The target is a sensor histidine kinase from Actinomycetes, possibly a single domain of it.

Target sequence: MRAAGLDPTLRVEGTVRPLSPGVELSAYRIVQEALSNVLRHAPGAETGVVLTYTRDALHLRVVNAPAVLPAGPSPGSGHGLTDMRERAAMLGGDLATGPAPDGGYEVTATLPDAPSSTPAPPVPPVPSAPPASGKEPRS

Starting minibinder sequence: SKKKKKKRIKELFEELLELVRNADGDDPEEKKKIIKKIKEIMKEIKKVEDDPAEAKMYVSMLESIKNQVKDEPKFNVAHILVAIRFIKPLFLN

The predicted pose of the binder on its target:
């Protein structure tokens, strides 16, 4: 029985559209740093990563459940949160961290990217069917 | 060497992206090819990554994608492409 590591899931939501390279890179780095934090502070915790495309932004959510395993000593890792906030702020966005409702931890970030010419539908206020993949039968 | 093995994994990711890019999301044979390629990448990551905890992390995210392809009657091609493109830099950087 293994006692270390993470089993994160990854999901994408919303209508995918091109993002600026800066937003894409920052998203990768923020998720990378968030997952590293979970590895250090909540090893064995169930963890989810969600990327949500909206009309104006890319939203990132990294949520872990309470630790299943005892965390080892936490060696000087506080710089990861500062780095994540700085990355979001450079894009005019924000990053929030704190307890999750189930007793775990949550990192959320909003990275603005509101291209005026990109054809993307707005996120509806009520859940709707996912957009088609672009191949619908029209017999 | 590790550099050669990571280059092979990068090639496998590109092959996976091409399979998904050309998929409809609901064709069982296309799904089988995609799932097989994901499993191949997972196996190769386990061989090359020195840190088993990091290898497990990337493998689990790929398994999440694999299960979405397998379990959804018509998976969202765009979502799967984004997810794959997102994992690739995490592992290779």

All structures and effects described here are computed predictions, not measurements, and real binding may differ.

## Variant 1

The predicted verdict on binder changes Q68->L and I87->V is reduced binding, so the starting design stays. In helix 3, Q68 hydrogen-bonds to the backbone of target L10 and rests against target R11. Leucine has no polar side-chain group to make that bond and only grazes L10. In helix 4, shortening I87 to valine also loosens the contact with target L10. Either loss could explain the result.

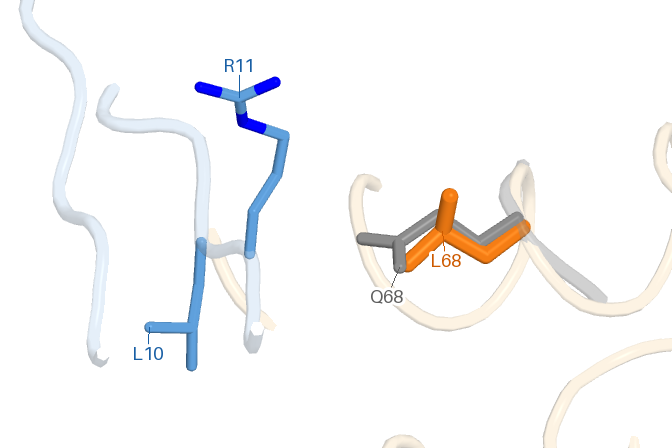
Q68->L beside target L10 and R11, with the old side chain in gray, the new one in orange and target residues in blue. Here and below, any dashes link polar atoms that lie close in one sampled model; the discussion ignores those that don't recur across predictions.

## Variant 2

Once V77->F and H79->Y are in the sequence, predicted affinity is far lower, and both are dropped. Binder position 77 has no stable target contact with either side chain. H79, in helix 4, hydrogen-bonds to the backbone of target V12 and G14. Tyrosine keeps the G14 bond and reaches target V16, but the V12 bond goes, and binder A83 leaves target L10. The larger rings may disturb how the helix sits.

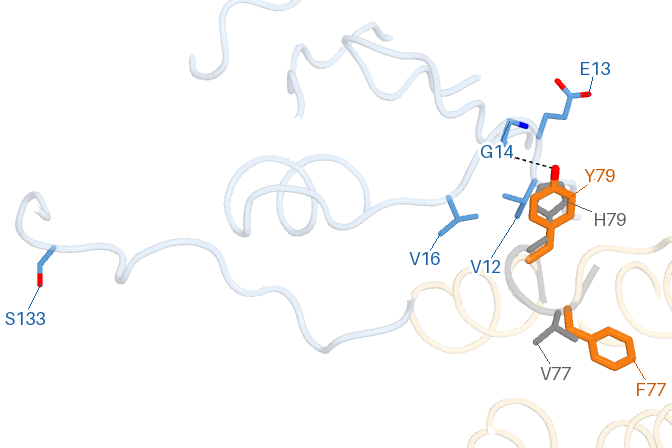
H79->Y and V77->F, with target V12, E13, G14 and V16.

## Variant 3

With L12->E, M57->I and H79->Q installed, the design is predicted to be a superior binder, and it becomes the best design so far. Binder position 12, in helix 1, makes no lasting target contact. I57 keeps methionine's contact with target P8 but not with target L35. Q79 still lies against target V12 and bonds to the backbone of target G14, which suits a polar amide, though the V12 bond and E13 contact go. Binder K56 gains packing against target D7, while binder M61 leaves target L35. These contacts do not readily explain the gain.

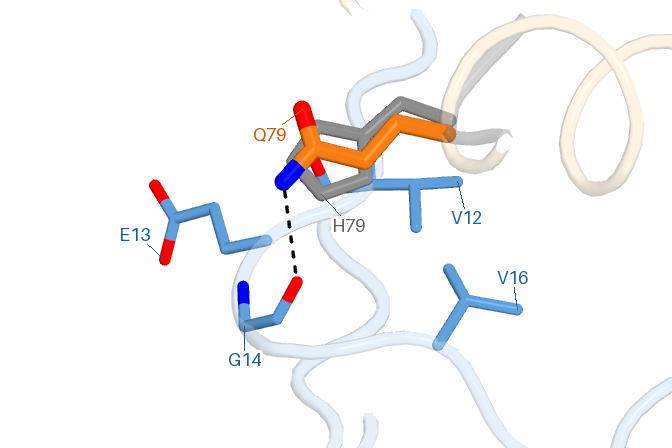
H79->Q, with target V12, E13, G14 and V16.

## Variant 4

The binder with V82->I and F86->M is expected to bind less avidly than the best design so far, and neither change is kept. Both helix 4 positions retain their partners: target V12, V16 and Y53 for position 82, and target L10, A27, Y28, V31 and L51 for position 86. The contacts therefore leave the decline unexplained, although a bulkier isoleucine or a flexible methionine may fit this hydrophobic surface less well.

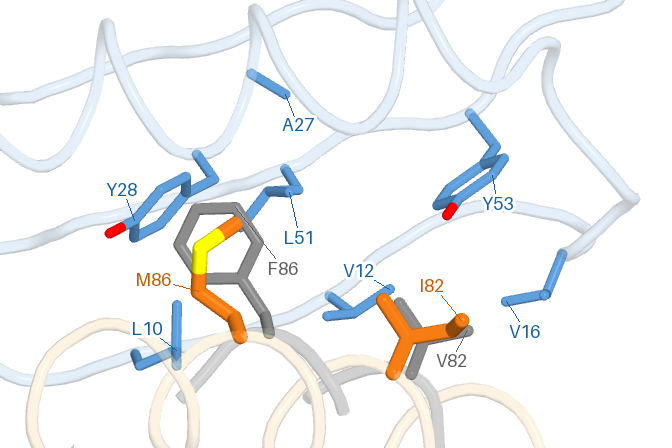
F86->M and V82->I among target L10, V12, V16, A27, Y28, L51 and Y53.

## Variant 5

The computed verdict on I57->Y and A83->R is greatly reduced binding, and the pair is discarded. Beforehand, binder I57 touches target P8 and binder A83 touches target L10. The variant cannot be placed reliably on the target, so its contacts are unknown. A long, charged arginine plausibly suits the space beside a leucine poorly, but the tyrosine may also contribute.

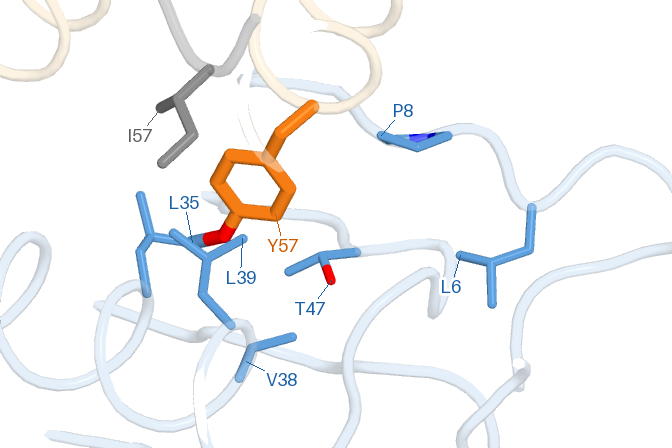
I57->Y, with target L6, P8, L35, V38, L39 and T47.

## Variant 6

Once Q68->N and Q79->S are made, modelled affinity is much lower, so both glutamines stay. N68 loses the hydrogen bond to the backbone of target L10. S79 still touches target V12 but loses the bond to target G14. Binder K56 and I57 also lose packing against target D7 and P8, respectively. Both replacements are polar, which suggests that these sites also need enough length to reach the target backbone.

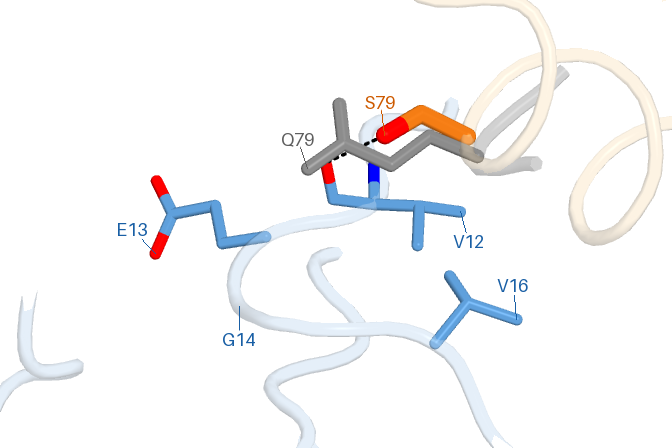
Q79->S, with target V12, E13, G14 and V16.

## Variant 7

With K5->N and P89->G installed, the design is a better binder in the prediction, and it becomes the best design so far. Binder position 5, in helix 1, has no persistent target contact. Near the end of helix 4, P89 lies against target Y28 and makes a backbone hydrogen bond with it, whereas glycine only brushes it. Binder L90 gains contact with target V31 and a backbone hydrogen bond with target Q32. Binder M61 reaches target V49, while binder A78 loosens from target V16. Removing the rigid proline may let the helix end settle, though neither change is tested alone.

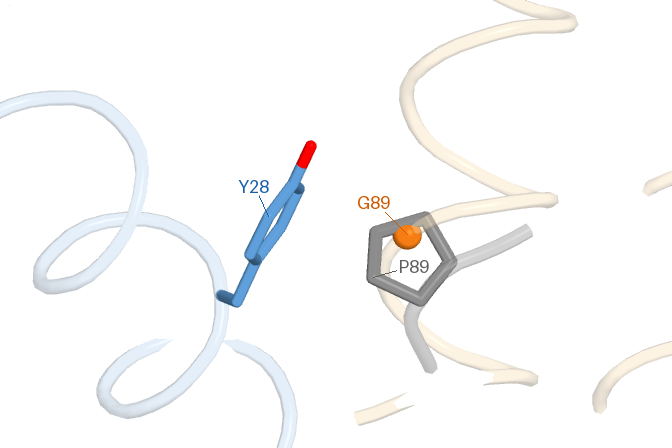
P89->G beside target Y28.

## Variant 8

The binder with K33->R and K88->R is expected to bind about as avidly as the best design so far, and the changes are not adopted. Both preserve a positive charge, in helices 2 and 4, at positions that do not engage the target. Elsewhere, binder R85 gains a salt bridge with target E24 and binder I57 meets target L6, while binder K56 loses its bond to target A4, with no evident net benefit.

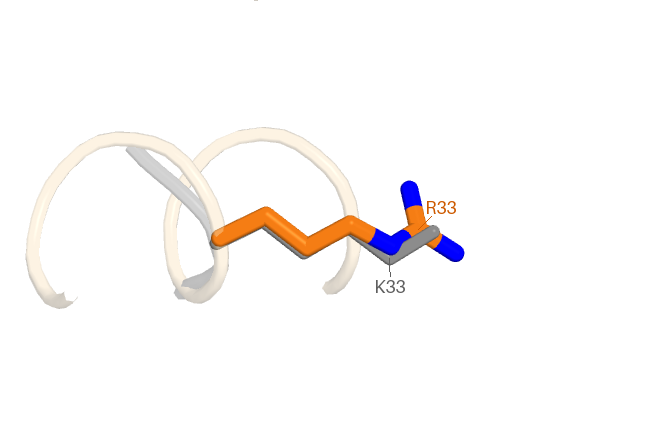
K33->R, with no target residue near enough to be drawn.

## Variant 9

The predicted verdict on I34->L, E49->P and L90->F is weaker binding, and none is carried forward. Binder positions 34, in helix 2, and 49, in a loop, make no stable target contact. F90 covers target Y28, V31 and Q32 as leucine does, but loses the backbone hydrogen bond with Q32. Binder N93 also loses its bond with target R29, and binder K56 leaves target L6. The larger ring may displace the binder's tail, although the other changes could act through the fold.

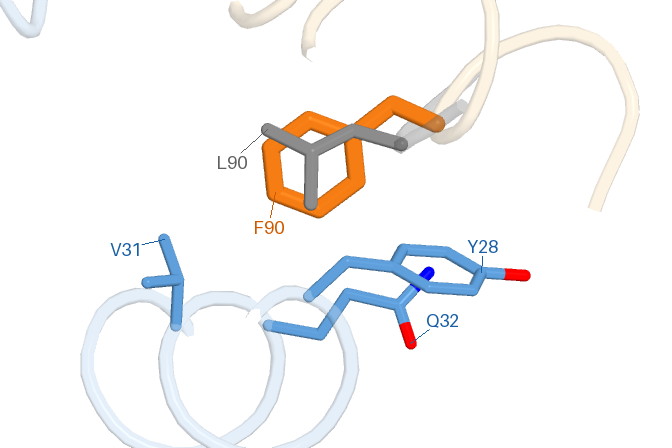
L90->F, with target Y28, V31 and Q32.

## Variant 10

Once M42->K, K56->G and Y58->V are in the sequence, computed affinity falls sharply, and the set is rejected. No dependable bound arrangement emerges. Of the original residues, only K56, in helix 3, engages the target: it bonds to the A4 backbone, lies along L6 and D7, and forms a salt bridge with D7. Glycine has no side chain to do this. Binder M42 and Y58 may instead support the binder's own fold.

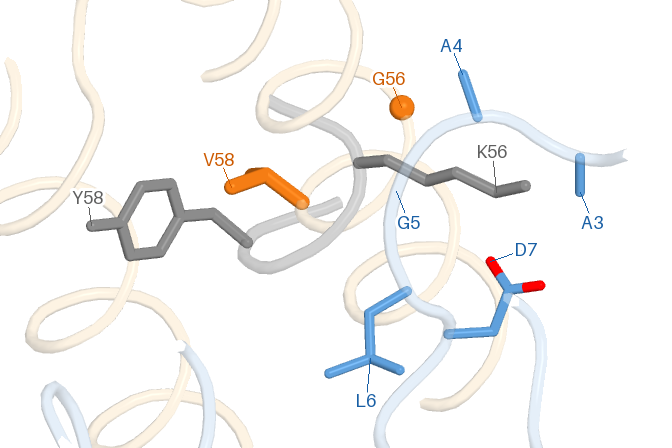
K56->G and Y58->V, with the variant laid onto the earlier design's pose beside target A3 through D7.

## Variant 11

With K47->A and K56->G installed, the design is predicted to be a roughly equivalent binder, and the best design so far stands. Binder position 47, in helix 2, has no lasting target contact. G56 gives up the salt bridge with target D7 and only skims target L6. The lysine thus appears dispensable, which points to M42->K, Y58->V or the combination of changes as the problem in variant 10.

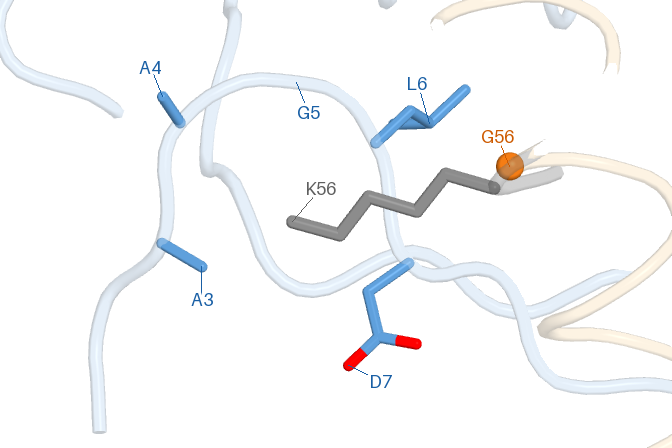
K56->G, with target A3 through D7.

## Variant 12

The binder with Q79->M, V82->S and G89->D is expected to bind far less avidly than the best design so far, and it is set aside. Each of these helix 4 changes has a plausible cost. M79 loses the hydrogen bond to target G14. The small, polar S82 largely withdraws from the hydrophobic patch of target V12, V16 and Y53. D89 touches target Y28 but puts a negative charge near target E24. Binder L90 also loses its contact with target V31 and its bond with target Q32.

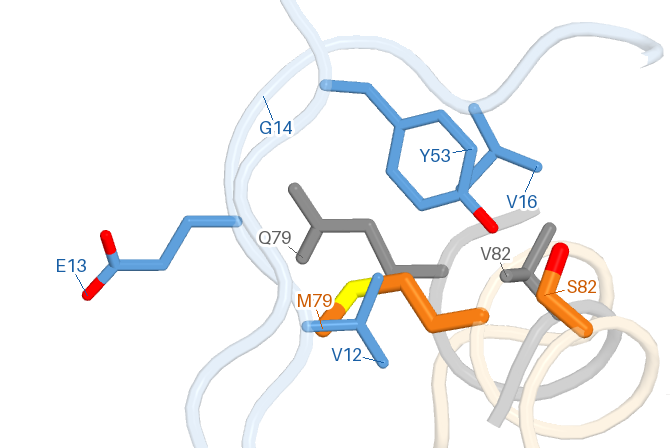
Q79->M and V82->S, with target V12, E13, G14, V16 and Y53.

## Variant 13

The modelled verdict on M61->L, I65->W and A78->V is much weaker binding, so none is kept. M61, in helix 3, contacts target P8, L10 and V49 and shares a backbone hydrogen bond with P8. The branched leucine retains only the P8 packing, perhaps for lack of reach. W65, like isoleucine, scarcely meets target L10, and V78 has no stable partner. Binder I57 shifts from target P8 to L6, L35 and S36, and binder K56 loses its salt bridge, suggesting that helix 3 moves.

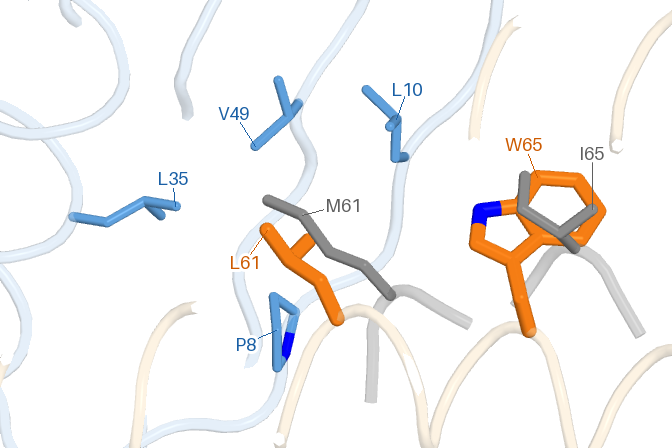
M61->L and I65->W, with target P8, L10, L35 and V49.

## Variant 14

Once K56->R and F86->L are in place, predicted affinity is essentially unchanged, and neither is adopted. Arginine preserves the salt bridge with target D7. L86 keeps target L10, Y28 and L51 but no longer reaches A27 or V31. Backbone hydrogen bonds at binder M61, L90 and N93 disappear, while binder I65, A78 and R85 engage target L10, V16 and E24, respectively. These gains may offset the losses.

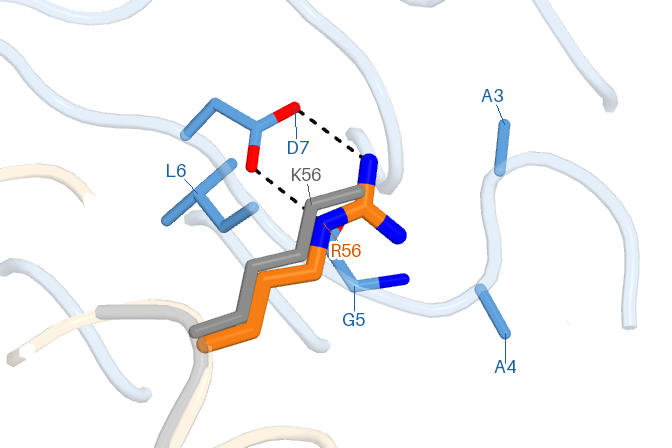
K56->R, with target A3 through D7.

## Variant 15

With S60->R, A83->N and L90->Q installed, the design is predicted to be a far inferior binder, and it is discarded. Originally, binder S60 hydrogen-bonds to target D7, binder A83 meets target L10, and binder L90 covers target Y28, V31 and Q32. The variant's placement is too uncertain to assign new contacts. Polar amides may suit the hydrophobic sites poorly, and arginine may crowd the serine's site. As in variant 5, A83 is replaced, but its share of the loss is not isolated.

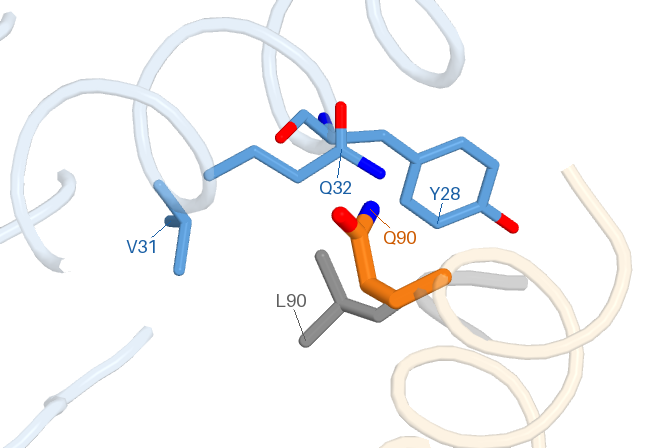
L90->Q, with the variant laid onto the earlier design's pose beside target Y28, V31 and Q32.

## Variant 16

The binder with A53->L and S64->T is expected to bind much less avidly than the best design so far, and both helix 3 changes are dropped. A53 only grazes target G5, whereas leucine presses against target A4. T64 keeps serine's contact with target T9 but loses the hydrogen bond to the backbone of target L10, and binder K56 loses packing against target D7. Threonine's extra methyl may misdirect its hydroxyl, or the leucine may nudge the helix.

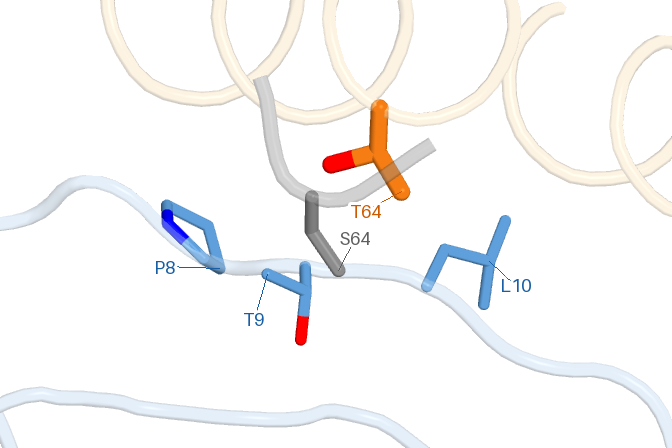
S64->T, with target P8, T9 and L10.

## Variant 17

The predicted verdict on I57->F and S64->Y is sharply reduced binding, and neither is retained. F57 adds target L35 and V38 to isoleucine's contacts with P8 and L39. Y64 lies against target L10 and R11 but lacks serine's bond to the L10 backbone. Binder K56 and S60 also lose their hydrogen bonds to target A4 and D7. The added hydrophobic contact apparently cannot make up for the disrupted polar contacts along helix 3.

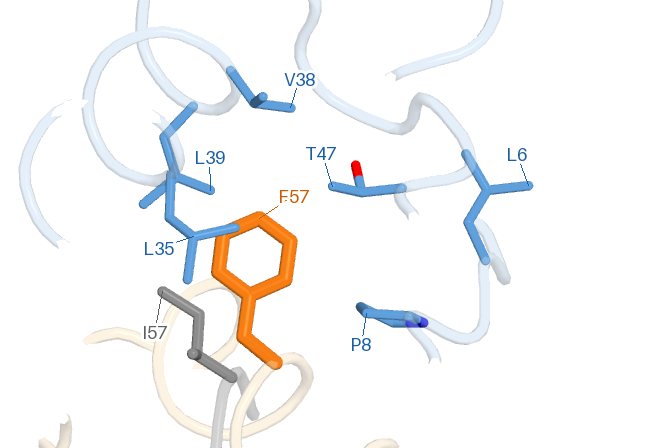
I57->F, with target L6, P8, L35, V38, L39 and T47.

## Final design and target preferences

The best design overall is variant 7, which is predicted to bind far better than the start. It carries L12->E, M57->I and H79->Q from variant 3, together with K5->N and P89->G.

Final sequence: SKKKNKKRIKEEFEELLELVRNADGDDPEEKKKIIKKIKEIMKEIKKVEDDPAEAKIYVSMLESIKNQVKDEPKFNVAQILVAIRFIKGLFLN

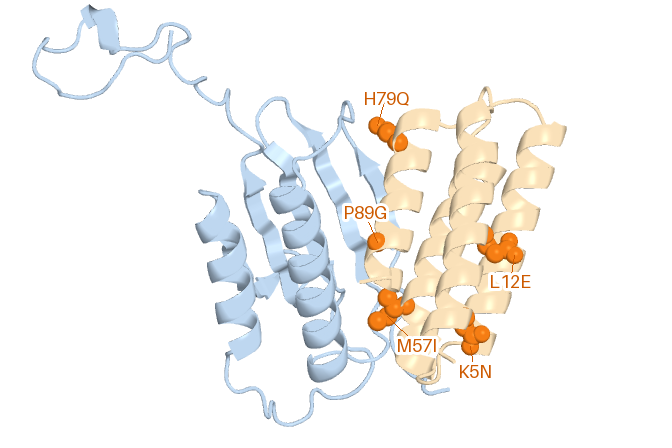
The final complex, with the target in pale blue, the binder in pale orange and side chains that differ from the start as orange spheres.

The predictions favor a binder that hydrogen-bonds along the target stretch from D7 to G14, largely to its backbone. Small serines serve at binder positions 60 and 64, and longer glutamines at 68 and 79. Every modelled interface that loses the bond from 64 or 68 to target L10, or from 79 to target G14, fares worse.

They also favor well-fitted nonpolar side chains: binder I57 and M61 around target P8, V82 against target V12, V16 and Y53, A83 and I87 on target L10, and F86 and L90 against the target helix bearing Y28 and V31. Glycine suits binder position 89. Position 56 appears tolerant, and leucine at 86 is accepted alongside R56.

Because the changes come in groups, the cautions for individual positions are inferences. The predictions argue against shortening the glutamines, enlarging 60, 64 or 83, placing polar groups at 82, 83 or 90, putting tyrosine at 79 or aromatic rings at 57 or 90, and bringing a negative charge close to target E24.